User: The target is the metal-binding domain-containing protein of the mycothiol-dependent maleylpyruvate isomerase family from Actinomycetes, possibly just one domain of it. The binder is an 80-residue minibinder.

Target: MTGLAALAPGRRHQVIAAGFAGEVTATPDWDAPAPVDGWTARDVVAHLVQWFPAFLSDGGVRFEPVTIGSDPVAAWAAHSDRVQGLFDRGDAEFSHPMVGTMPLADAVDRFYTSDVFMHTWDLAQASGRRPPLDPEYAEQLLGGLAGMEDILRSSGQYGPAFPAPADADSVVRLAAFIGRDPAFGAERQVEPTSEAEGRGVGRDQVT

Starting binder: SDEEIADAILELLIEYFNMTDKAFIKGYRRFLLENLDEVLEVISESDDFDEIMEEIQKMLLAEMIYGIGINRYRPKRRRR

Backbone model:
Amino acid sequence: MTGLAALAPGRRHQVIAAGFAGEVTATPDWDAPAPVDGWTARDVVAHLVQWFPAFLSDGGVRFEPVTIGSDPVAAWAAHSDRVQGLFDRGDAEFSHPMVGTMPLADAVDRFYTSDVFMHTWDLAQASGRRPPLDPEYAEQLLGGLAGMEDILRSSGQYGPAFPAPADADSVVRLAAFIGRDPAFGAERQVEPTSEAEGRGVGRDQVT
Amino acid sequence: SDEEIADAILELLIEYFNMTDKAFIKGYRRFLLENLDEVLEVISESDDFDEIMEEIQKMLLAEMIYGIGINRYRPKRRRR
Repeated sequence: MTGLAALAPGRRHQVIAAGFAGEVTATPDWDAPAPVDGWTARDVVAHLVQWFPAFLSDGGVRFEPVTIGSDPVAAWAAHSDRVQGLFDRGDAEFSHPMVGTMPLADAVDRFYTSDVFMHTWDLAQASGRRPPLDPEYAEQLLGGLAGMEDILRSSGQYGPAFPAPADADSVVRLAAFIGRDPAFGAERQVEPTSEAEGRGVGRDQVT
Repeated sequence: SDEEIADAILELLIEYFNMTDKAFIKGYRRFLLENLDEVLEVISESDDFDEIMEEIQKMLLAEMIYGIGINRYRPKRRRR
């Protein structure tokens, strides 16, 4: 993984959004449960597409929302292109009553790019996979979130932390901190060809 | 009035946190008007001015996190 923390906001977003797009392409079952309680894999994409246009509007930025529809792949592709385009005016002032005033690039980076990174875990876990997330960037996010833990828990947007395994890396520790069960993916592990193609066998091993 | 009380509390928050961002100040005022009873309860439960100011900020930041939609925890209805 490239060192995400060292990139400028627009480049960081490009890499993180491409990582999420890879998980979108690899998702075999859009109705599979995700580690956010009550969510499916489809809900992970719907969340990322749905919340950000309203956030931008409250900060005075017009953004054409994408219709979710029944096709999460097309929805993400269209939405992701439009979000990346915001960095063309990244120096513009973004002034939002709940988060204050900052350059638009910084607002996207702090509030959206980080959410895409964290939800990449959720989408991959819905198909039993561990995504290739940058552990140094995960450590940076965890450090910032840990300083705000009481606030996060009381907001209702961050569930109770799960215990992380004793030898967990920063990615697993971040997932546990934000309320995901680190064992979720193991319970969902399915051979991609057997489930995606409707076969009756439980495993397809390649050596 | 509720507005006078909220504006008095807001002035204390502005001074305590050295707030200069006009968007943020407007958001704090809206929060105080919408949650005044809960804020007054925080004030009544402590003699420590620093604790009061920090608890009110914590309440507002939790409301911000809920309101902006990032990292949804509360589940949608699932299908089996």

Where does the binder sit?

Expert: It covers a site that includes the target's W51, F55, F111, D115 and H119, the strands and turn from S95 to T101, and the helix and loop from M148 to G159. All structures and binding outcomes here are predicted from models of the complex, not measured. Each step is compared with the template, the best design up to that point.

User: What does N to G at position 71 of the binder do?

Expert: Binder loop residue N71 touches target Y158 and hydrogen-bonds to R180 and the Q157 backbone, while its own backbone bonds to D115. The edit is a predicted loss. No reliable pose emerges, but the side chain may help hold the loop in this particular template.

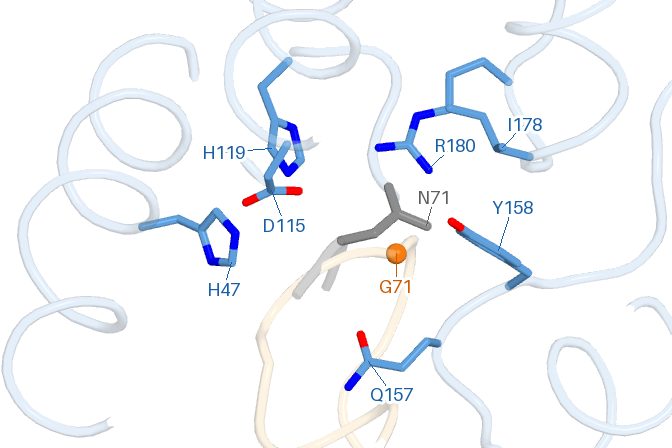
N to G at position 71 near target D115, Q157 and R180, with the old side chain gray, the new residue orange and target residues blue. The close-ups each come from a single predicted structure, whose polar contacts are dashed; the text counts only contacts that most of the models share.

User: How about I to F at position 65 with R to G at position 72?

Expert: Binder I65, in the third helix, lies against target I151, L152, S155, Q157 and Y158, and loop residue R72 meets target W39 and Q157. Together the edits give a predicted loss. The binder's placement is uncertain, and neither edit can be singled out.

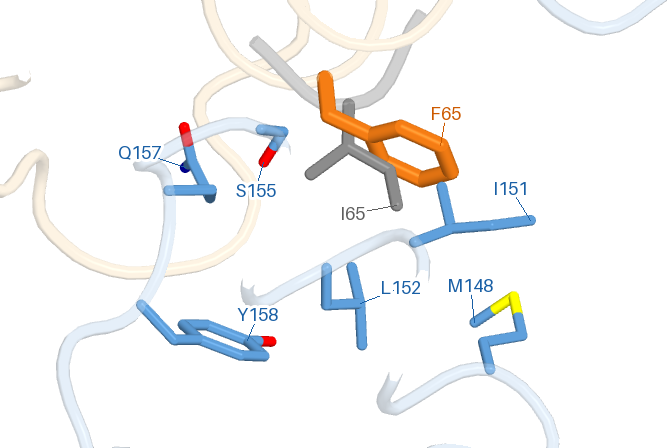
I to F at position 65, beside target I151, L152 and Y158.

User: And I to Q at position 65 with R to N at position 72?

Expert: The same I65 and R72 contacts are at stake, and a loss is predicted, with no dependable pose. Polar glutamine may suit the greasy surface around target I151 and L152 poorly, though the second edit could contribute.

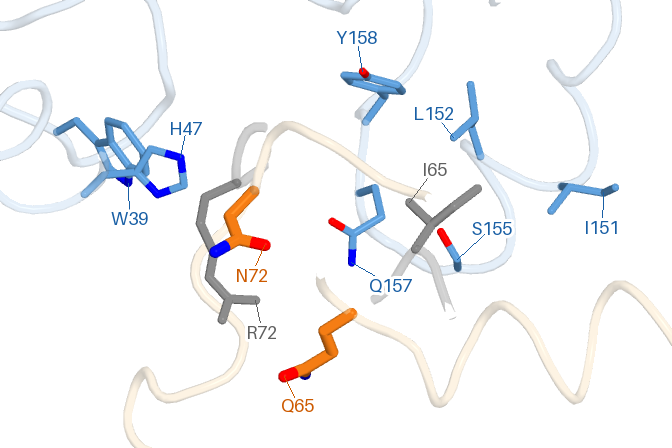
R to N at position 72 and I to Q at position 65, with target W39, I151 and Q157.

User: What about K to F at position 58?

Expert: Binder K58, in the third helix, has no consistent target partner here. The result is a large predicted loss. The variant cannot be placed reliably, and the contacts do not explain the drop.

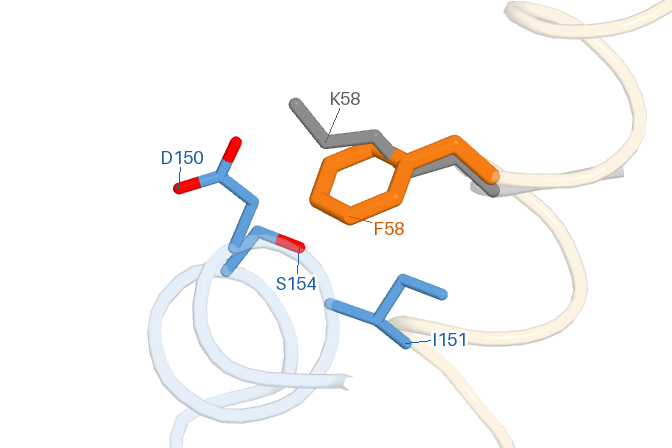
K to F at position 58, overlaid on the earlier pose near target D150, I151 and S154.

User: What happens with A to V at position 23?

Expert: A23, in the binder's second helix, rests on target S95. Valine brings a predicted loss and an uncertain pose. Its branched side chain may crowd that strand or suit the helix less well than alanine.

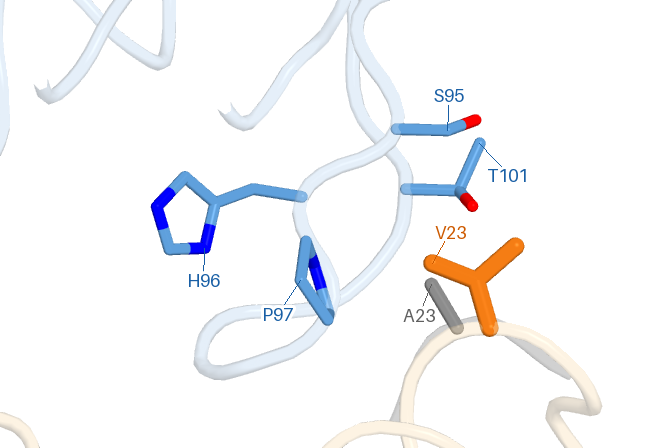
A to V at position 23, near target S95, H96 and P97.

User: And L to F at position 60?

Expert: Binder L60, in the third helix, makes no lasting contact with the target. This edit is a predicted gain and enters the template. F60 grazes target M98, while binder F24 loses its contact with target V99. Aromatic rings pair well with methionine, which may help, though so light a touch is a thin explanation.

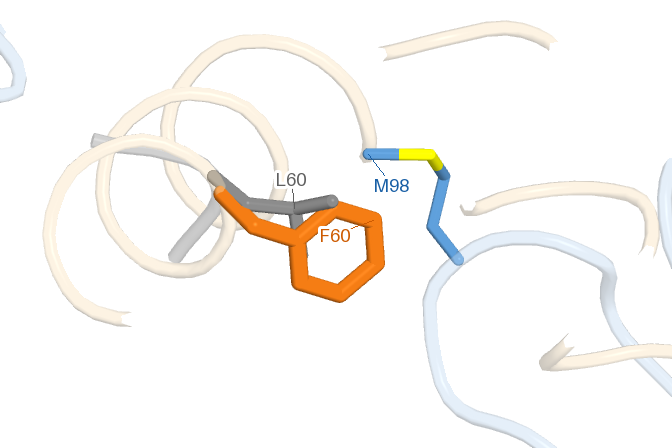
L to F at position 60, beside target M98.

User: How does I to H at position 65 fare?

Expert: In this template, I65 sits against target S155, Q157 and Y158. Histidine produces a large predicted loss, without a trustworthy pose. As with glutamine, a plausible reading is that this position prefers a nonpolar side chain.

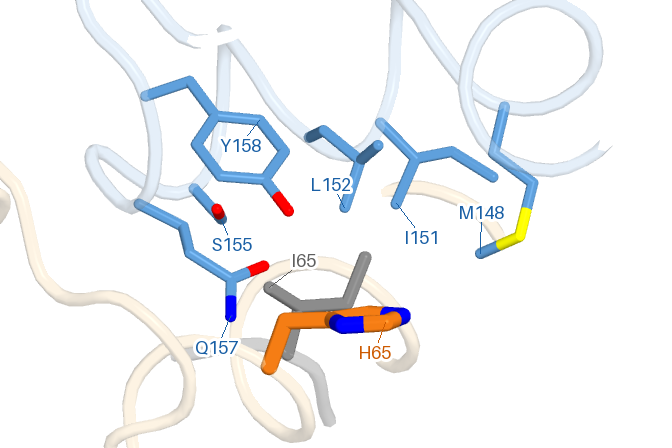
I to H at position 65, among target I151, S155, Q157 and Y158.

User: What of F to L at position 24 with I to E at position 68?

Expert: Binder F24, in the second helix, lies over target G100, and I68, in the third, presses on target F55 and F111. The pair is a predicted loss and leaves the pose unresolved. Placing a charge against those rings is probably costly, but that edit is not tested alone.

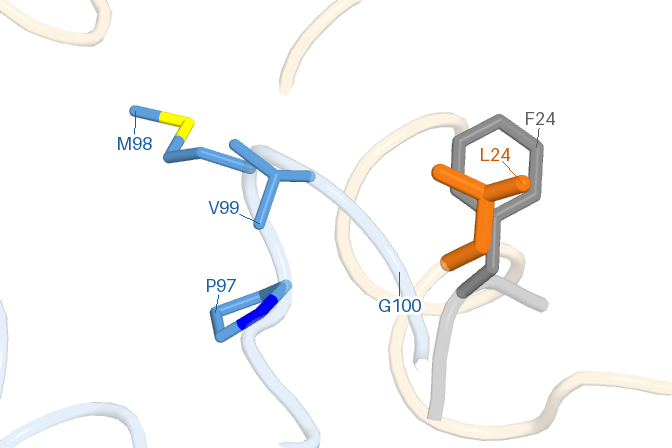
F to L at position 24, near target M98, V99 and G100.

User: And F to V at position 24 with A to L at position 62?

Expert: F24 covers target G100, and A62, in the binder's third helix, touches target S155. A large loss is predicted. There is no firm pose to inspect; leucine may be too bulky there, valine may cover too little, or both.

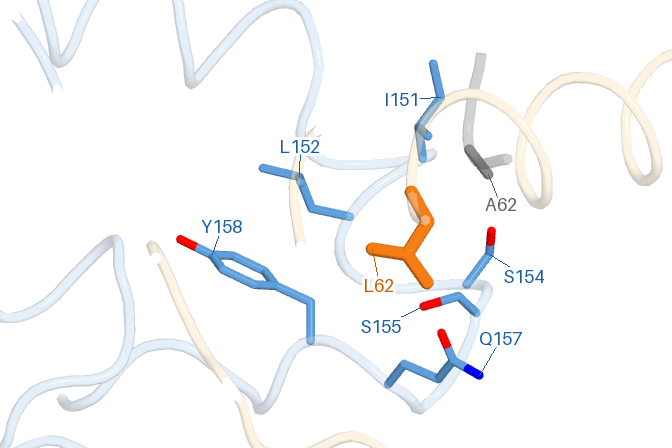
A to L at position 62, facing target I151, S154 and S155.

User: What does G to L at position 27 do?

Expert: G27, in the binder's second helix, just brushes target P97. The predicted loss is large, and the placement becomes doubtful. There may be little room for a side chain so near the target's turn.

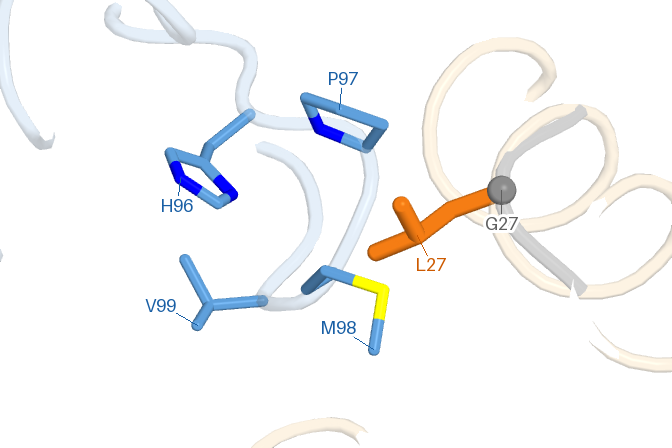
G to L at position 27, overlaid on the earlier pose near target P97 and M98.

User: How about D to N at position 21?

Expert: Binder loop residue D21 contacts target G100 and T101, hydrogen-bonding to both the backbone and side chain of T101. Asparagine gives a large predicted loss, with no settled pose. It is about the same size, but removes the charge and swaps an acceptor for a donor, which probably disrupts those bonds.

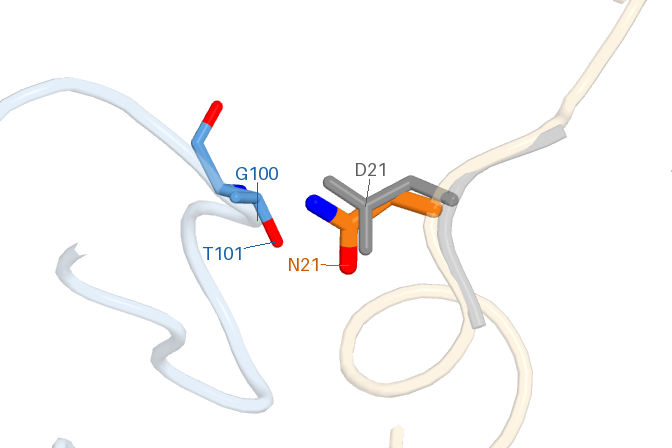
D to N at position 21, overlaid on the earlier pose beside target G100 and T101.

User: What about F to I at position 24 with P to N at position 75?

Expert: F24 rests on target G100, and binder loop residue P75 on target G156. Predicted binding is essentially unchanged, so the template stays. I24 reaches target V99 and G100, N75 finds no regular partner, and binder Y73 picks up target P160. Isoleucine may be an adequate hydrophobic substitute, or the edits may offset each other.

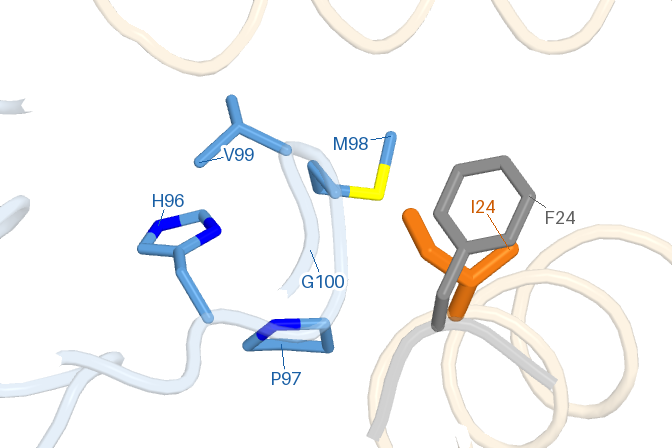
F to I at position 24, beside target V99 and G100.

User: And G to Y at position 27?

Expert: Binder G27 has only its faint contact with target P97. Tyrosine leads to a large predicted loss and no credible pose. Taken with leucine, this suggests that bulk fits badly here, whether aliphatic or aromatic.

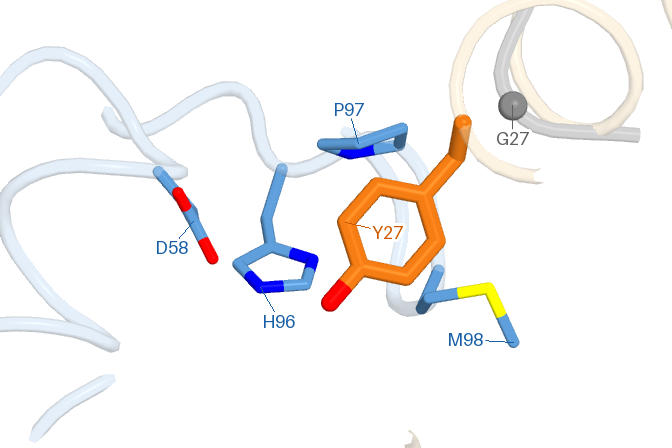
G to Y at position 27, with target D58, H96, P97 and M98.

User: What does R to G at position 72 do by itself?

Expert: In the current template, R72 leans on target Y158 and R180. The outcome is a large predicted gain, and G72 is carried forward. It lightly touches target W39, H47 and Q157, and the backbone of binder I70 gains a hydrogen bond to Q157. Glycine's small size and flexibility may let the loop settle closer. The earlier loss involving this edit came alongside F65 and without F60, so context appears to matter.

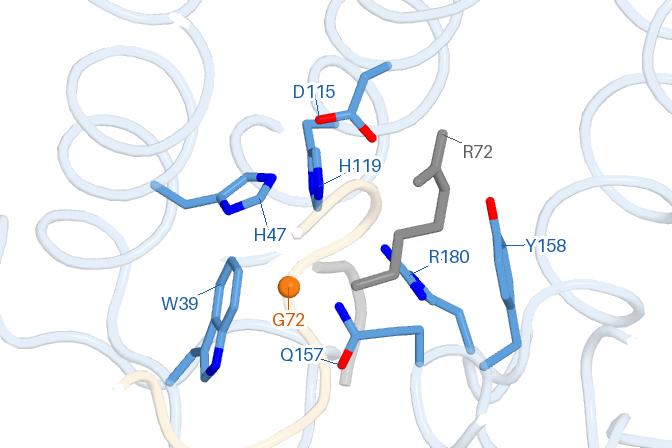
R to G at position 72, among target W39, H47, Q157, Y158 and R180.

User: And I to F at position 65 by itself?

Expert: Binder I65 contacts target S155, Q157 and Y158. The prediction is about level, and the template keeps isoleucine. F65 lies instead against target M148, I151 and L152, apparently trading one set of contacts for a comparable, hydrophobic one.

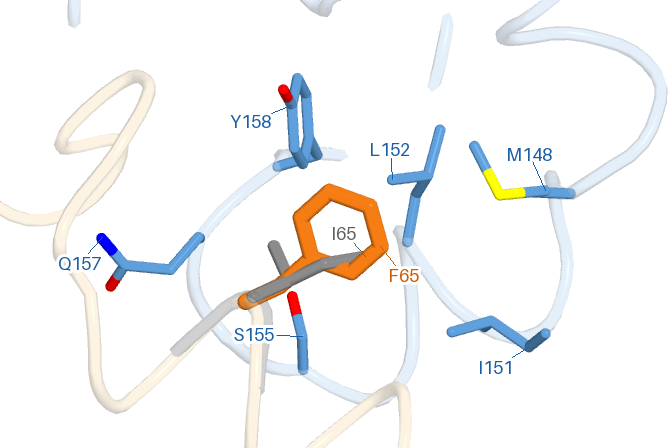
I to F at position 65, with target M148, I151, L152 and Y158.

User: What happens with G to E at position 67 and N to G at position 71?

Expert: G67, in the binder's third helix, has no stable target contact. N71 touches target Y158 and bonds to R180 and the Q157 backbone, while its own backbone bonds to D115 and H119. The pair yields a predicted gain, and both edits join the template.

E67 skims target M98, and G71 keeps the backbone bonds to D115 and H119. Binder Y73 and R74 gain backbone-to-backbone bonds with target Q157 and G156, respectively. Binder F24 regains target V99, while D21 no longer packs against target T101, nor I65 against Y158. With G72 already present, another glycine may help the two loops align, which could explain the contrast with the first step. Still, neither edit can take the credit alone.

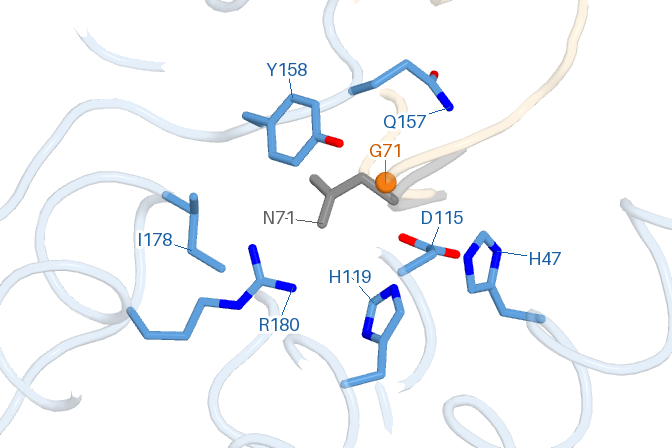
N to G at position 71, near target D115, H119, Q157 and R180.

User: How about L to Y at position 61 with Y to L at position 66?

Expert: Both are in the binder's third helix, where L61 meets target I151 and Y66 grazes S155 and Q157. This step is a large predicted loss. Y61 still meets I151 and L66 lies against Q157, but binder G69 and R74 lose their hydrogen bonds to Q157, and R74 its backbone bond to target G156. One or both edits may displace the neighboring binder loop.

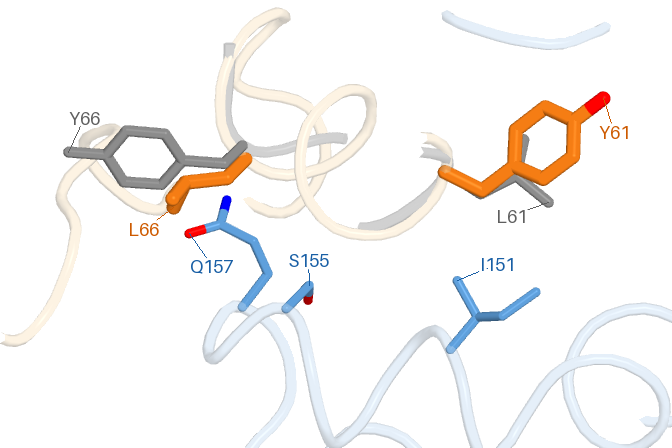
Y to L at position 66 and L to Y at position 61, with target I151, S155 and Q157.

User: And G to Y at position 72?

Expert: Binder G72 sits lightly against target W39, H47 and Q157. A large predicted loss follows. Y72 presses on Q157, but the backbones of binder G69 and I70 lose their bonds to that residue, and A62 loses contact with target S154. Like arginine, tyrosine probably keeps the loop from lying close.

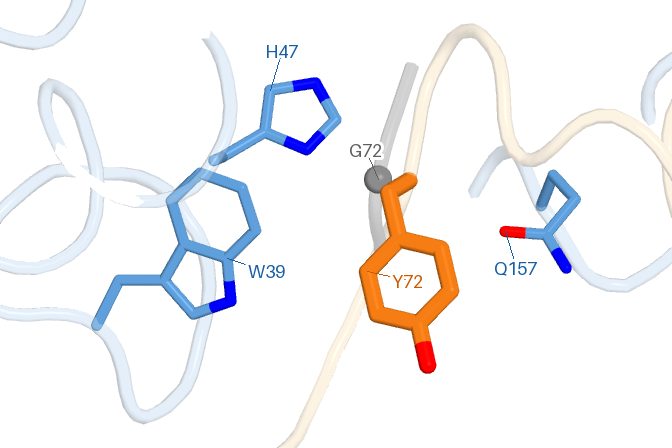
G to Y at position 72, beside target W39, H47 and Q157.

User: Which design is best overall?

Expert: It is the template carrying L to F at position 60, G to E at position 67, N to G at position 71 and R to G at position 72, a large predicted gain over the start.

Final binder: SDEEIADAILELLIEYFNMTDKAFIKGYRRFLLENLDEVLEVISESDDFDEIMEEIQKMFLAEMIYEIGIGGYRPKRRRR

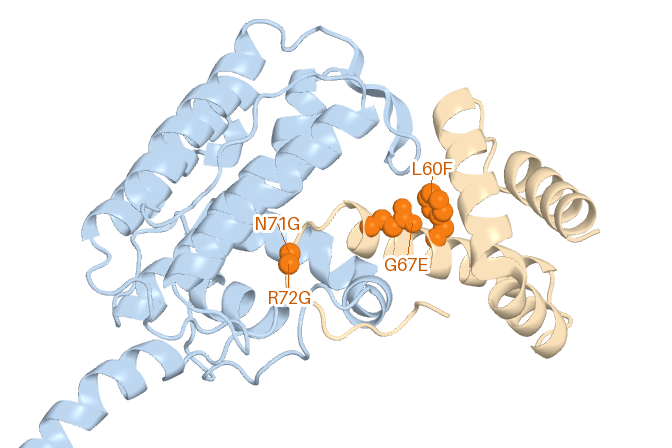
The whole final complex, with the target pale blue, the binder pale orange and side chains that differ from the start as orange spheres.

User: What does this target want from a binder?

Expert: The predictions favor a binder loop, positions 69 to 74, that hydrogen-bonds through its backbone to target D115, H119, G156 and Q157. Glycine is preferred at 72 in the F60 template, while glycine at 71 is favored only in the company of F60, E67 and G72.

They also favor hydrophobic side chains nearby: binder I68 on target F55 and F111, I70 on W51 and F111, L61 on I151, and F60 and M64 on M98. Of these, only F60 is tested alone. Position 65 accepts isoleucine or, once F60 and G72 are present, phenylalanine. Along the target's M98 to T101 stretch, the models favor binder aspartate at 21 and a sizable nonpolar residue at 24.

The predictions argue against bulk at binder positions 27 and 72, valine at 23, phenylalanine at 58, asparagine at 21 and histidine at 65. Paired edits add less certain warnings against a charge at 68, glutamine at 65, leucine at 62, and tyrosine at 61 combined with leucine at 66.